Student: The target is a nucleotidyltransferase domain-containing protein from Bacillales, possibly just one domain of it, and the binder is a nanobody.

Target sequence: MFVLAEETKTSLIATIVQTVDPAFIILFGSFAKERNRPESDLDLAYFSEKALSSYERFELAGELAIITGREVDLVDLKKADTIFTMQIFSQGEPIYVKNQEVWTQQKMRAYSMYATLNEQRKPVLDAIKKRGSVFGHE

Starting nanobody: QLQLVESGGGLVQAGGSMRLSCAASGSIIDDIMGWHRQAPGKQRELVAAIGGGSTLYDDSVKGRFTISRDNTKNTVYLQMNSLKVEDTAVYYCARVDDDPGLDVYWGQGTQVTVSS

This is the structural model for those sequences.
Amino acid sequence: MFVLAEETKTSLIATIVQTVDPAFIILFGSFAKERNRPESDLDLAYFSEKALSSYERFELAGELAIITGREVDLVDLKKADTIFTMQIFSQGEPIYVKNQEVWTQQKMRAYSMYATLNEQRKPVLDAIKKRGSVFGHE
Amino acid sequence: QLQLVESGGGLVQAGGSMRLSCAASGSIIDDIMGWHRQAPGKQRELVAAIGGGSTLYDDSVKGRFTISRDNTKNTVYLQMNSLKVEDTAVYYCARVDDDPGLDVYWGQGTQVTVSS
């Protein structure tokens, strides 16, 4: 298990802030679960009103990789799907929060959309529970 | 084992008002609480949510509906004003845990019928 140095974390936050001025940044994946290895990717998500192209986001991830010494996966929360967004909020660690109201509203939106999606797919989920596993019966 | 019980539904004329209540069997102070509704033949949809000192509303109810809570009574409210026929639905209270597992808890629902 490897931990980012505080100066490294501060620098990566400052770089993201300078580029997209986000309302918040979430660390997720193996680093947030404390199951990372020396070669583990750094998974980061942000929420910002400033849109980046895919190329611009790739360039920012490259800058972050230089700062951190490892590959960085950078997620724009405005483009993430409902299940992925919910997983990031529930399993991730917020490392920067500029706007607490936006943070709270986006978290509420993520969980509320998950609740409706979970209800819509309840028949499939109930069938999986009765069988124990989708793959265990083939 | 958290239980949610909705009340306050019934029949009301268009333009009228109604207040729904959702009583929880345990503390709701750290939870995201919400009201959802399901009209006949439609999917359940979010109406309003409250948590962390903030609220969220569907655009169709903004300015007409108000979500609130009383943490000492473990109760969430939905004040519905200027009701329209299209607000007719079963209204469900929901709780989403901010825990690993992310269980969603639902009440049994309360019918709201808005007549013209």
């Amino acid at each position: 298990m490897f931990v980012l140095a505080e100066e490294t974390k501060t620098s990566l936050i400052a770089t993201i802030v300078q580029t997209v001025d986000p309302a918040f940044i979430i660390l997720f994946g193996s680093f947030a679960k404390e199951r990372n290895r020396p070669e583990s990717d750094l998974d980061l998500a942000y929420f910002s009103e400033k849109a980046l192209s895919s190329y611009e986001r790739f360039e920012l991830a490259g800058e972050l990789a230089i700062i951190t010494g490892r590959e960085v996966d950078l997620v724009d929360l405005k483009k993430a799907d409902t299940i992925f967004t919910m997983q990031i909020f529930s399993q991730g660690e917020p490392i920067y929060v500029k706007n607490q109201e936006v943070w709270t509203q986006q978290k509420m939106r993520a969980y509320s959309m998950y609740a409706t999606l979970n209800e819509q797919r309840k028949p499939v989920l109930d069938a999986i529970k009765k069988r124990g596993s989708v793959f265990g019966h083939e | 084992q958290l239980q949610l019980v909705e009340s306050g539904g019934g029949l009301v004329q268009a333009g009228g008002s109604m207040r729904l209540s959702c009583a929880a069997s345990g503390s709701i102070i750290d939870d995201i609480m919400g009201w959802h509704r399901q009209a006949p033949g439609k999917q359940r949809e979010l109406v309003a949510a409250i948590g962390g000192g903030s609220t969220l509303y569907d655009d169709s109810v903004k300015g007409r509906f108000t979500i609130s809570r009383d943490n000492t009574k473990n109760t969430v409210y939905l004040q519905m004003n200027s009701l329209k026929v299209e607000d007719t639905a079963v209204y469900y209270c929901a709780r989403v845990d901010d825990d690993p597992g992310l269980d969603v808890y639902w009440g049994q629902g309360t019918q709201v019928t808005v007549s013209s």

Where on the target does it sit?

Tutor: On a helical surface, mostly from target T104 to Q120, numbering each chain sequentially rather than by an antibody scheme. The binder's CDR loops gather around target K107, M108 and Y111, while its framework meets target S112, A115, E119 and Q120. All structures and binding effects here are computed, not measured, and may be mistaken.

Student: Each trial is compared with the best design so far, the baseline. Would the binder change S54V tighten or loosen the grip?

Tutor: Neither, the prediction suggests, so the baseline stays. In CDR2, serine rests against target T104, and valine also reaches Q105 and M108. Elsewhere, binder H36 picks up target T116 while binder V104 loses target Y114. Touching more residues at one position need not improve the whole.

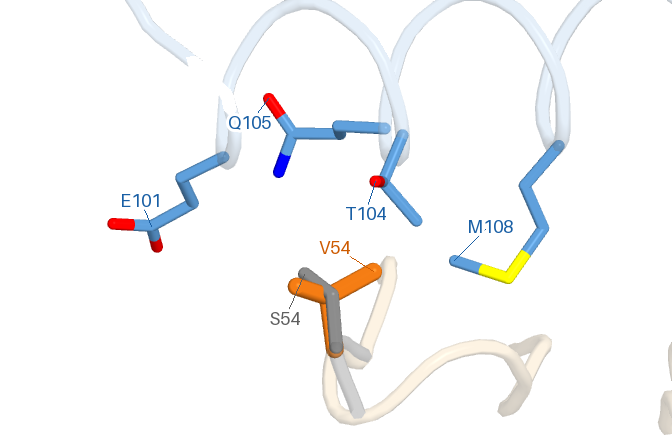
S54V beside target E101, T104, Q105 and M108, with the old side chain gray, the new one orange and target residues blue. Throughout, dashed lines are the polar contacts of just the one model drawn; only those that persist from model to model count as bonds in the text.

Student: Would I32P make the binder better?

Tutor: Probably not; it looks worse in the model. This CDR1 isoleucine lies against target K107, M108 and Y111, whereas proline keeps only Y111. The salt bridge from binder D98 to target K107 also goes. CDR3 gains some packing, but apparently too little to offset proline's shorter reach and constrained backbone.

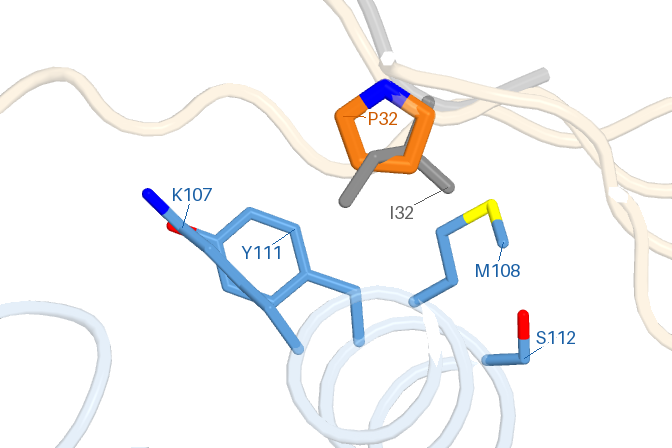
I32P with target K107, M108, Y111 and S112.

Student: Is the D97T variant worse at binding than the baseline?

Tutor: No, it's predicted to be better, and it becomes the baseline. The CDR3 aspartate only grazes target Y111, and threonine has no lasting contact with the target, so contacts don't explain the gain. Removing a charge might help the loop settle, but that is a guess.

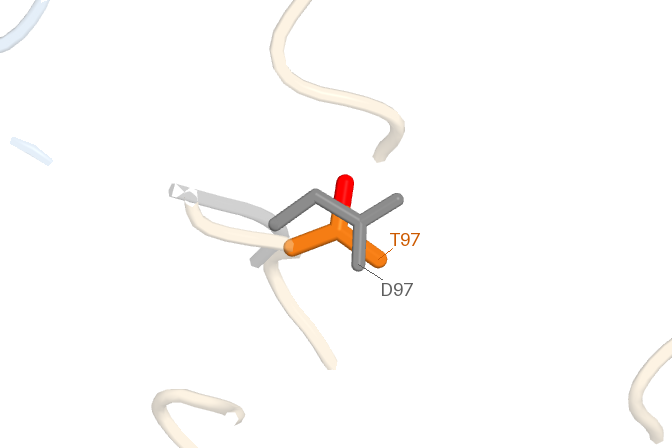
D97T, with no target residue near enough to draw.

Student: Could V96A/L102G give the binder a tighter hold?

Tutor: No, a far looser hold is expected. In the baseline's CDR3, V96 touches target Y111, and L102 covers target M86, S90 and Y111. The variant cannot be placed reliably on the target. Stripping away hydrophobic bulk is a plausible cause, though the two changes can't be judged separately.

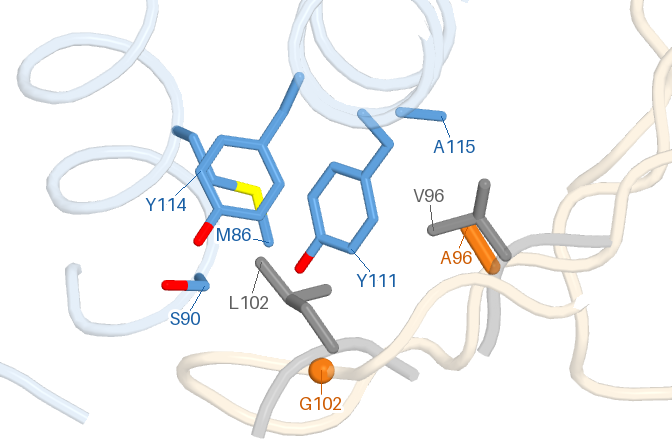
V96A/L102G with target M86, S90, Y111, Y114 and A115.

Student: Explain how I32W changes binding.

Tutor: It severely erodes predicted binding. Isoleucine fits against target M108 and Y111, but with tryptophan no dependable arrangement of the complex emerges. Both side chains are hydrophobic, so the likely trouble is a ring system too large for the space.

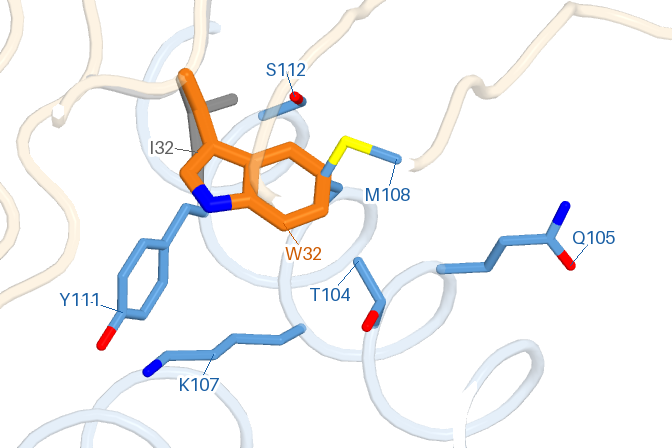
I32W, laid onto the earlier design's pose, with target T104, Q105, K107, M108, Y111 and S112.

Student: If G51Q were the only difference from the baseline, would binding remain the same?

Tutor: No, it is predicted to increase, and G51Q is carried forward. Glycine in CDR2 hardly reaches target T104 and M108. Glutamine lies against M108 and hydrogen-bonds to target K107, plausibly filling a gap with a side chain whose polar tip suits lysine. Binder H36 also gains contact with target S112, although binder D98 loses its hydrogen bond to target Y111.

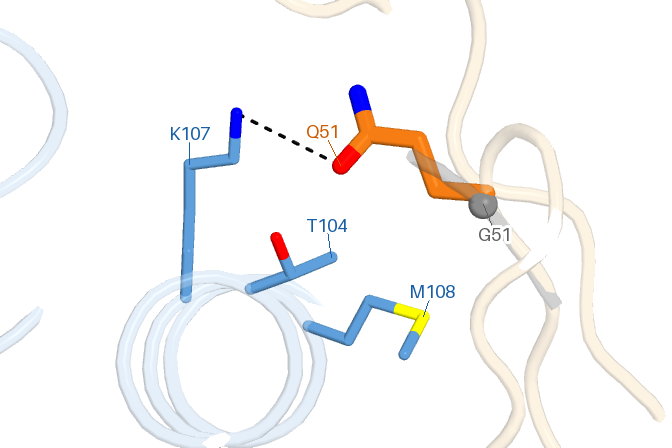
G51Q with target T104, K107 and M108.

Student: Would I32T tighten or loosen the grip?

Tutor: Loosen it, by prediction. Threonine keeps target M108 but lets go of Y111. Binder D98 regains its hydrogen bond to that tyrosine, while binder S54 loses the one it has in the baseline to target E101. Together with proline and tryptophan, this suggests that position 32 needs a hydrophobic side chain of about isoleucine's size.

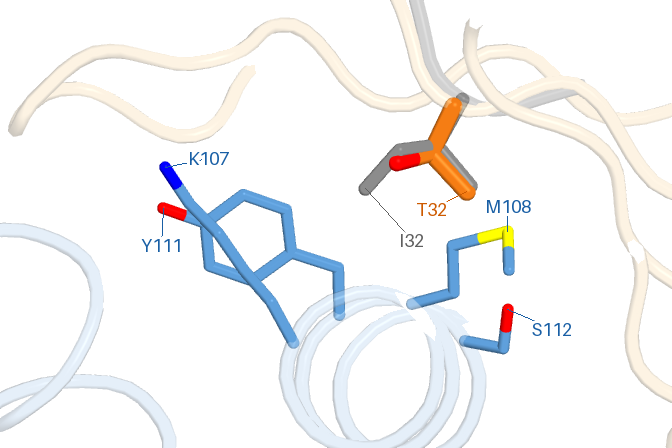
I32T with target K107, M108, Y111 and S112.

Student: Would L56T/V96L make the binder better?

Tutor: Probably not; it looks far worse, with no trustworthy modelled placement. In the baseline, CDR2's L56 leans on target M108 and R109, and binder V96 on target Y111. Threonine may give up packing, or leucine may crowd the tyrosine, but this pairing can't tell us which matters.

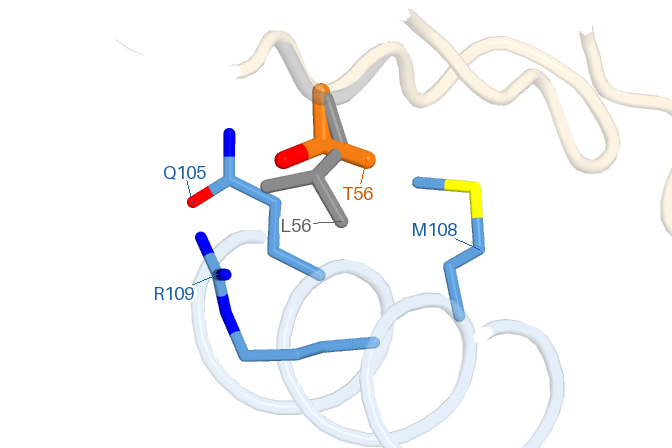
L56T, laid onto the earlier design's pose, with target Q105, M108 and R109.

Student: Is the A49F/L102M variant worse at binding than the baseline?

Tutor: Yes, worse in the prediction. In CDR2, A49 touches target M108, and phenylalanine adds K107 and Y111. Binder M102 keeps target M86 but trades S90 and Y111 for Q87 and Y114, with a backbone hydrogen bond to Y114. Meanwhile binder H36, Q51 and S54 lose interactions with target S112, M108 and E101, respectively. The new contacts may come at the expense of the surrounding fit, though neither change is isolated.

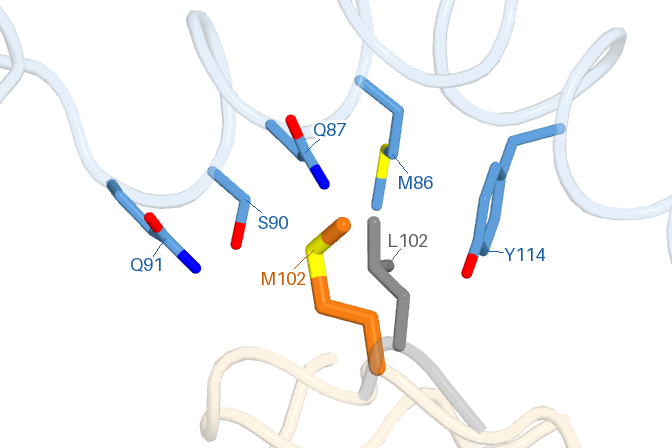
L102M, with the old binder laid onto the new pose, beside target M86, Q87, S90, Q91 and Y114.

Student: Could S54T give the binder a tighter hold?

Tutor: No, the modelled hold stays similar, and serine remains. Threonine gives up the hydrogen bond to target E101 but extends the packing from T104 to Q105 and M108. Binder W106 also gains a hydrogen bond to target E119. The gains and the loss seem to cancel.

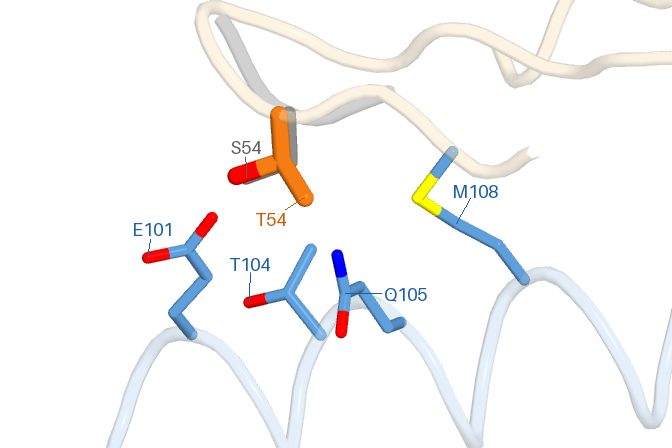
S54T with target E101, T104, Q105 and M108.

Student: Briefly, how does S54E change binding?

Tutor: It erodes binding in the model. Glutamate touches target E101 and T104, but replaces serine's hydrogen bond to E101 with a negative charge next to that acidic residue. Since uncharged valine and threonine are tolerated here, repulsion is the likely explanation.

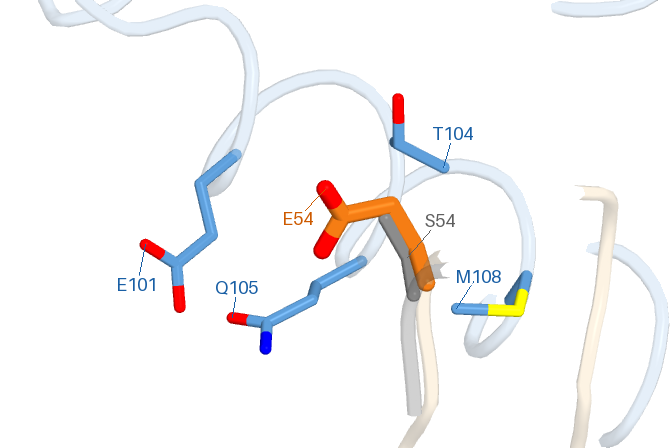
S54E with target E101, T104, Q105 and M108.

Student: If V104I were the only difference, would binding remain the same?

Tutor: No, it is expected to increase, so this becomes the baseline. At this CDR3 position, both valine and isoleucine sit against target Y114 and A115. The extra carbon may fill that space more snugly, and nearby framework residue W106 gains a hydrogen bond to target E119.

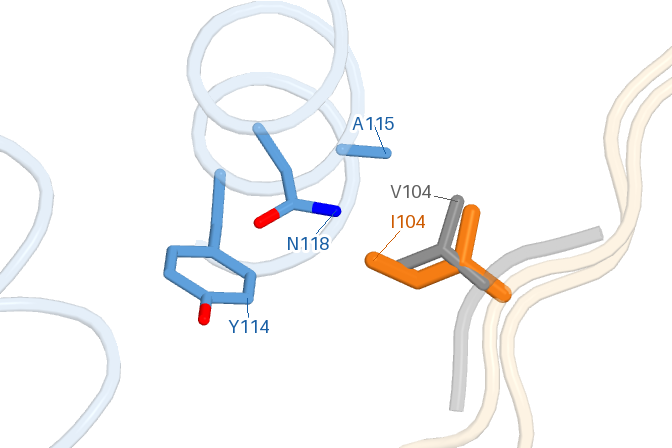
V104I with target Y114, A115 and N118.

Student: Would L102F tighten or loosen the grip?

Tutor: Loosen it, the model suggests. In this baseline, leucine touches target M86, Y111 and Y114. Phenylalanine loses Y111, and binder D98 loses its packing against target K107. A flat, rigid ring probably fits among these side chains less well than branched leucine.

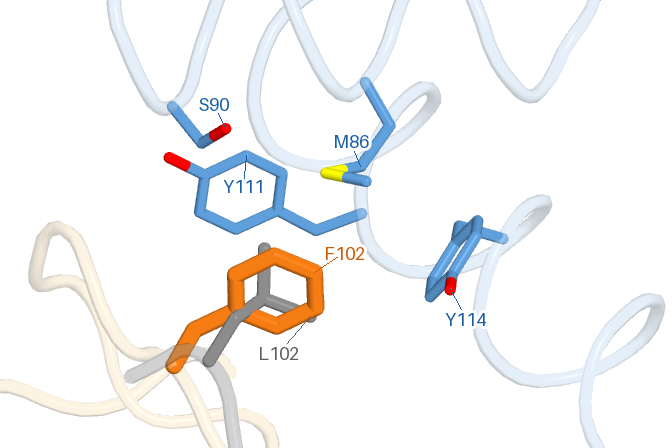
L102F with target M86, S90, Y111 and Y114.

Student: Would L56E/D98W make the binder better?

Tutor: Probably not; the prediction looks far worse, and the binder shifts on the target. Binder E56 keeps target M108 but leaves R109 to touch and hydrogen-bond with T104. In CDR3, W98 abandons aspartate's salt bridge to target K107 and lands on target K33 and Q91. Binder I32, H36 and Q43 also lose packing. This trial alone can't apportion the blame.

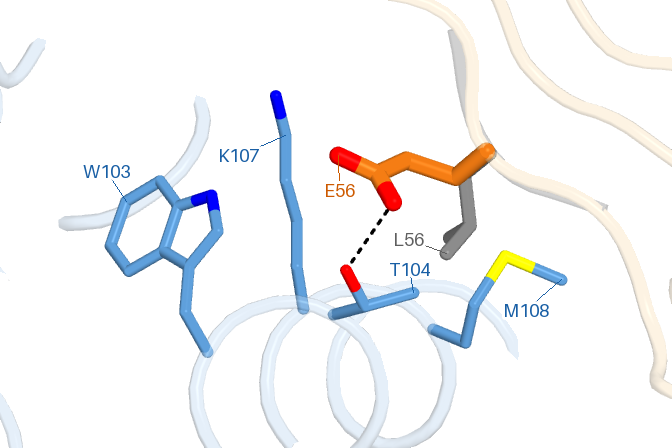
L56E, with the old binder laid onto the new pose, beside target W103, T104, K107 and M108.

Student: Is D98W alone worse at binding than the baseline?

Tutor: Yes, it's predicted to be far worse. The packing and salt bridge with target K107 vanish, and tryptophan merely brushes target Q91. This change is therefore enough for a large loss, probably through both lost charge and added bulk. The effect of L56E alone remains unknown.

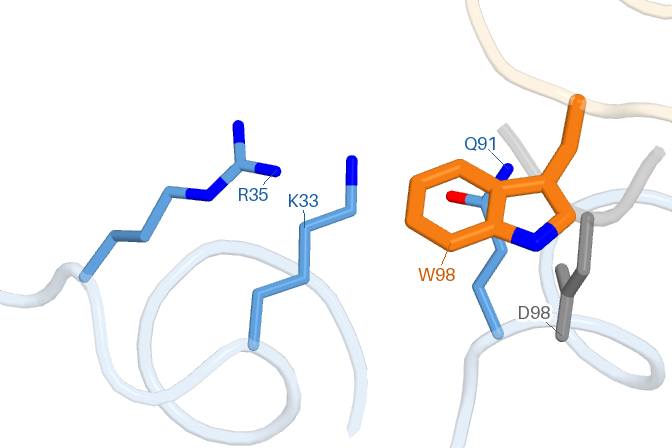
D98W, with the old binder laid onto the new pose, beside target K33, R35 and Q91.

Student: Could S54V/D98E give the binder a tighter hold?

Tutor: Yes, a tighter hold is predicted, and both changes join the baseline. Binder E98 preserves the packing and salt bridge with target K107, and its longer chain also meets Y111. Binder V54 gives up the hydrogen bond to target E101 but nestles against E101, T104, Q105 and M108, while binder A49 loses target M108. S54V makes little difference in the starting design, which points toward D98E, but the background differs, so neither earns sole credit.

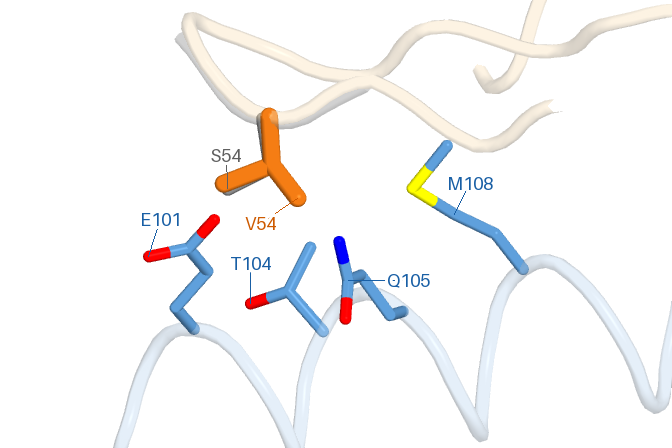
S54V with target E101, T104, Q105 and M108.

Student: How does V54N/L102I change binding?

Tutor: It erodes computed binding. Of valine's target contacts, asparagine retains only T104. Binder I102 keeps target M86 and Y111 and adds Y114, and binder I104 gains target N118. Lost packing at position 54 is a reasonable suspect, but the different branching at 102 could also contribute.

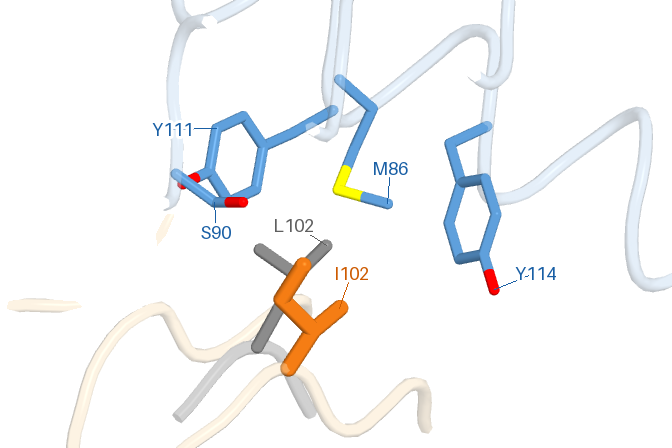
L102I with target M86, S90, Y111 and Y114.

Student: If E98M were the only difference, would binding remain the same?

Tutor: No, it is predicted to decrease, so glutamate stays. Methionine still lies against target K107 and Y111 but cannot form the salt bridge, and binder Q51 loses its hydrogen bond to that lysine too. With the packing partners unchanged, the negative charge itself appears to matter.

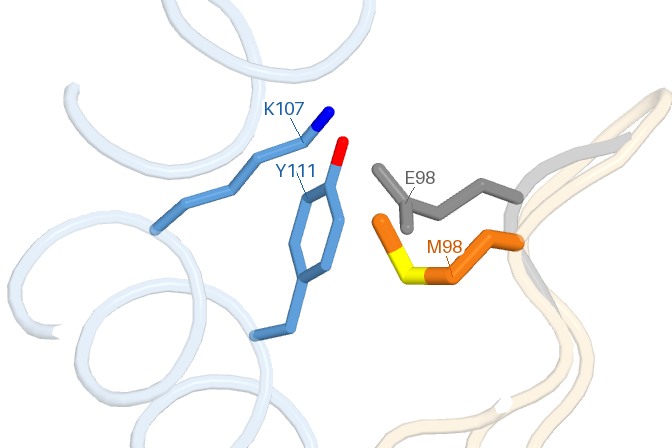
E98M with target K107 and Y111.

Student: Which design comes out best overall?

Tutor: The one carrying G51Q/S54V/D97T/D98E/V104I. It is predicted to bind far better than the starting design, and its interface is modelled with confidence.

Final nanobody: QLQLVESGGGLVQAGGSMRLSCAASGSIIDDIMGWHRQAPGKQRELVAAIQGGVTLYDDSVKGRFTISRDNTKNTVYLQMNSLKVEDTAVYYCARVTEDPGLDIYWGQGTQVTVSS

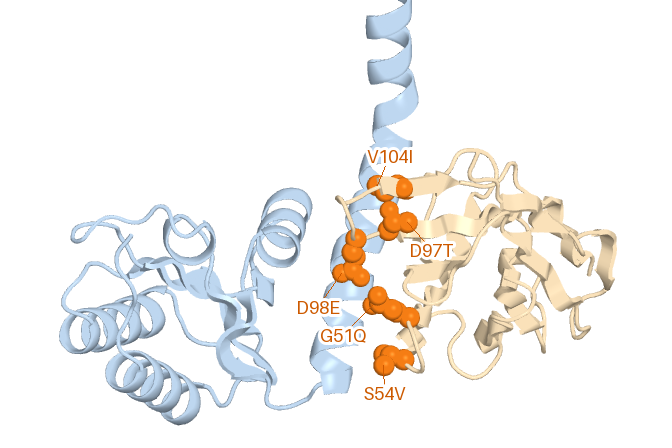
The whole final complex, with the target pale blue, the binder pale orange and the side chains that differ from the start as orange spheres.

Student: So what does this target want from a binder?

Tutor: The predictions favor medium-sized aliphatic side chains along its helical face: binder I32 on target M108 and Y111, binder L102 on target M86 and Y111, and binder I104 on target Y114 and A115. Binder L56 and V96 add to that packing, though the evidence for them comes only from paired changes. Framework H36, Q43, R44, L46 and W106 extend the interface across target S112 to Q120.

They also favor polar partners for target K107, namely glutamine at binder position 51 and an acidic side chain at 98. Binder position 54 accepts serine, threonine or valine, and 97 does better with threonine than aspartate, for unclear reasons.

They argue against placing a negative charge beside target E101, removing the one beside target K107, putting aromatic rings at binder positions 32 or 102, or trimming the hydrophobic side chains around target Y111.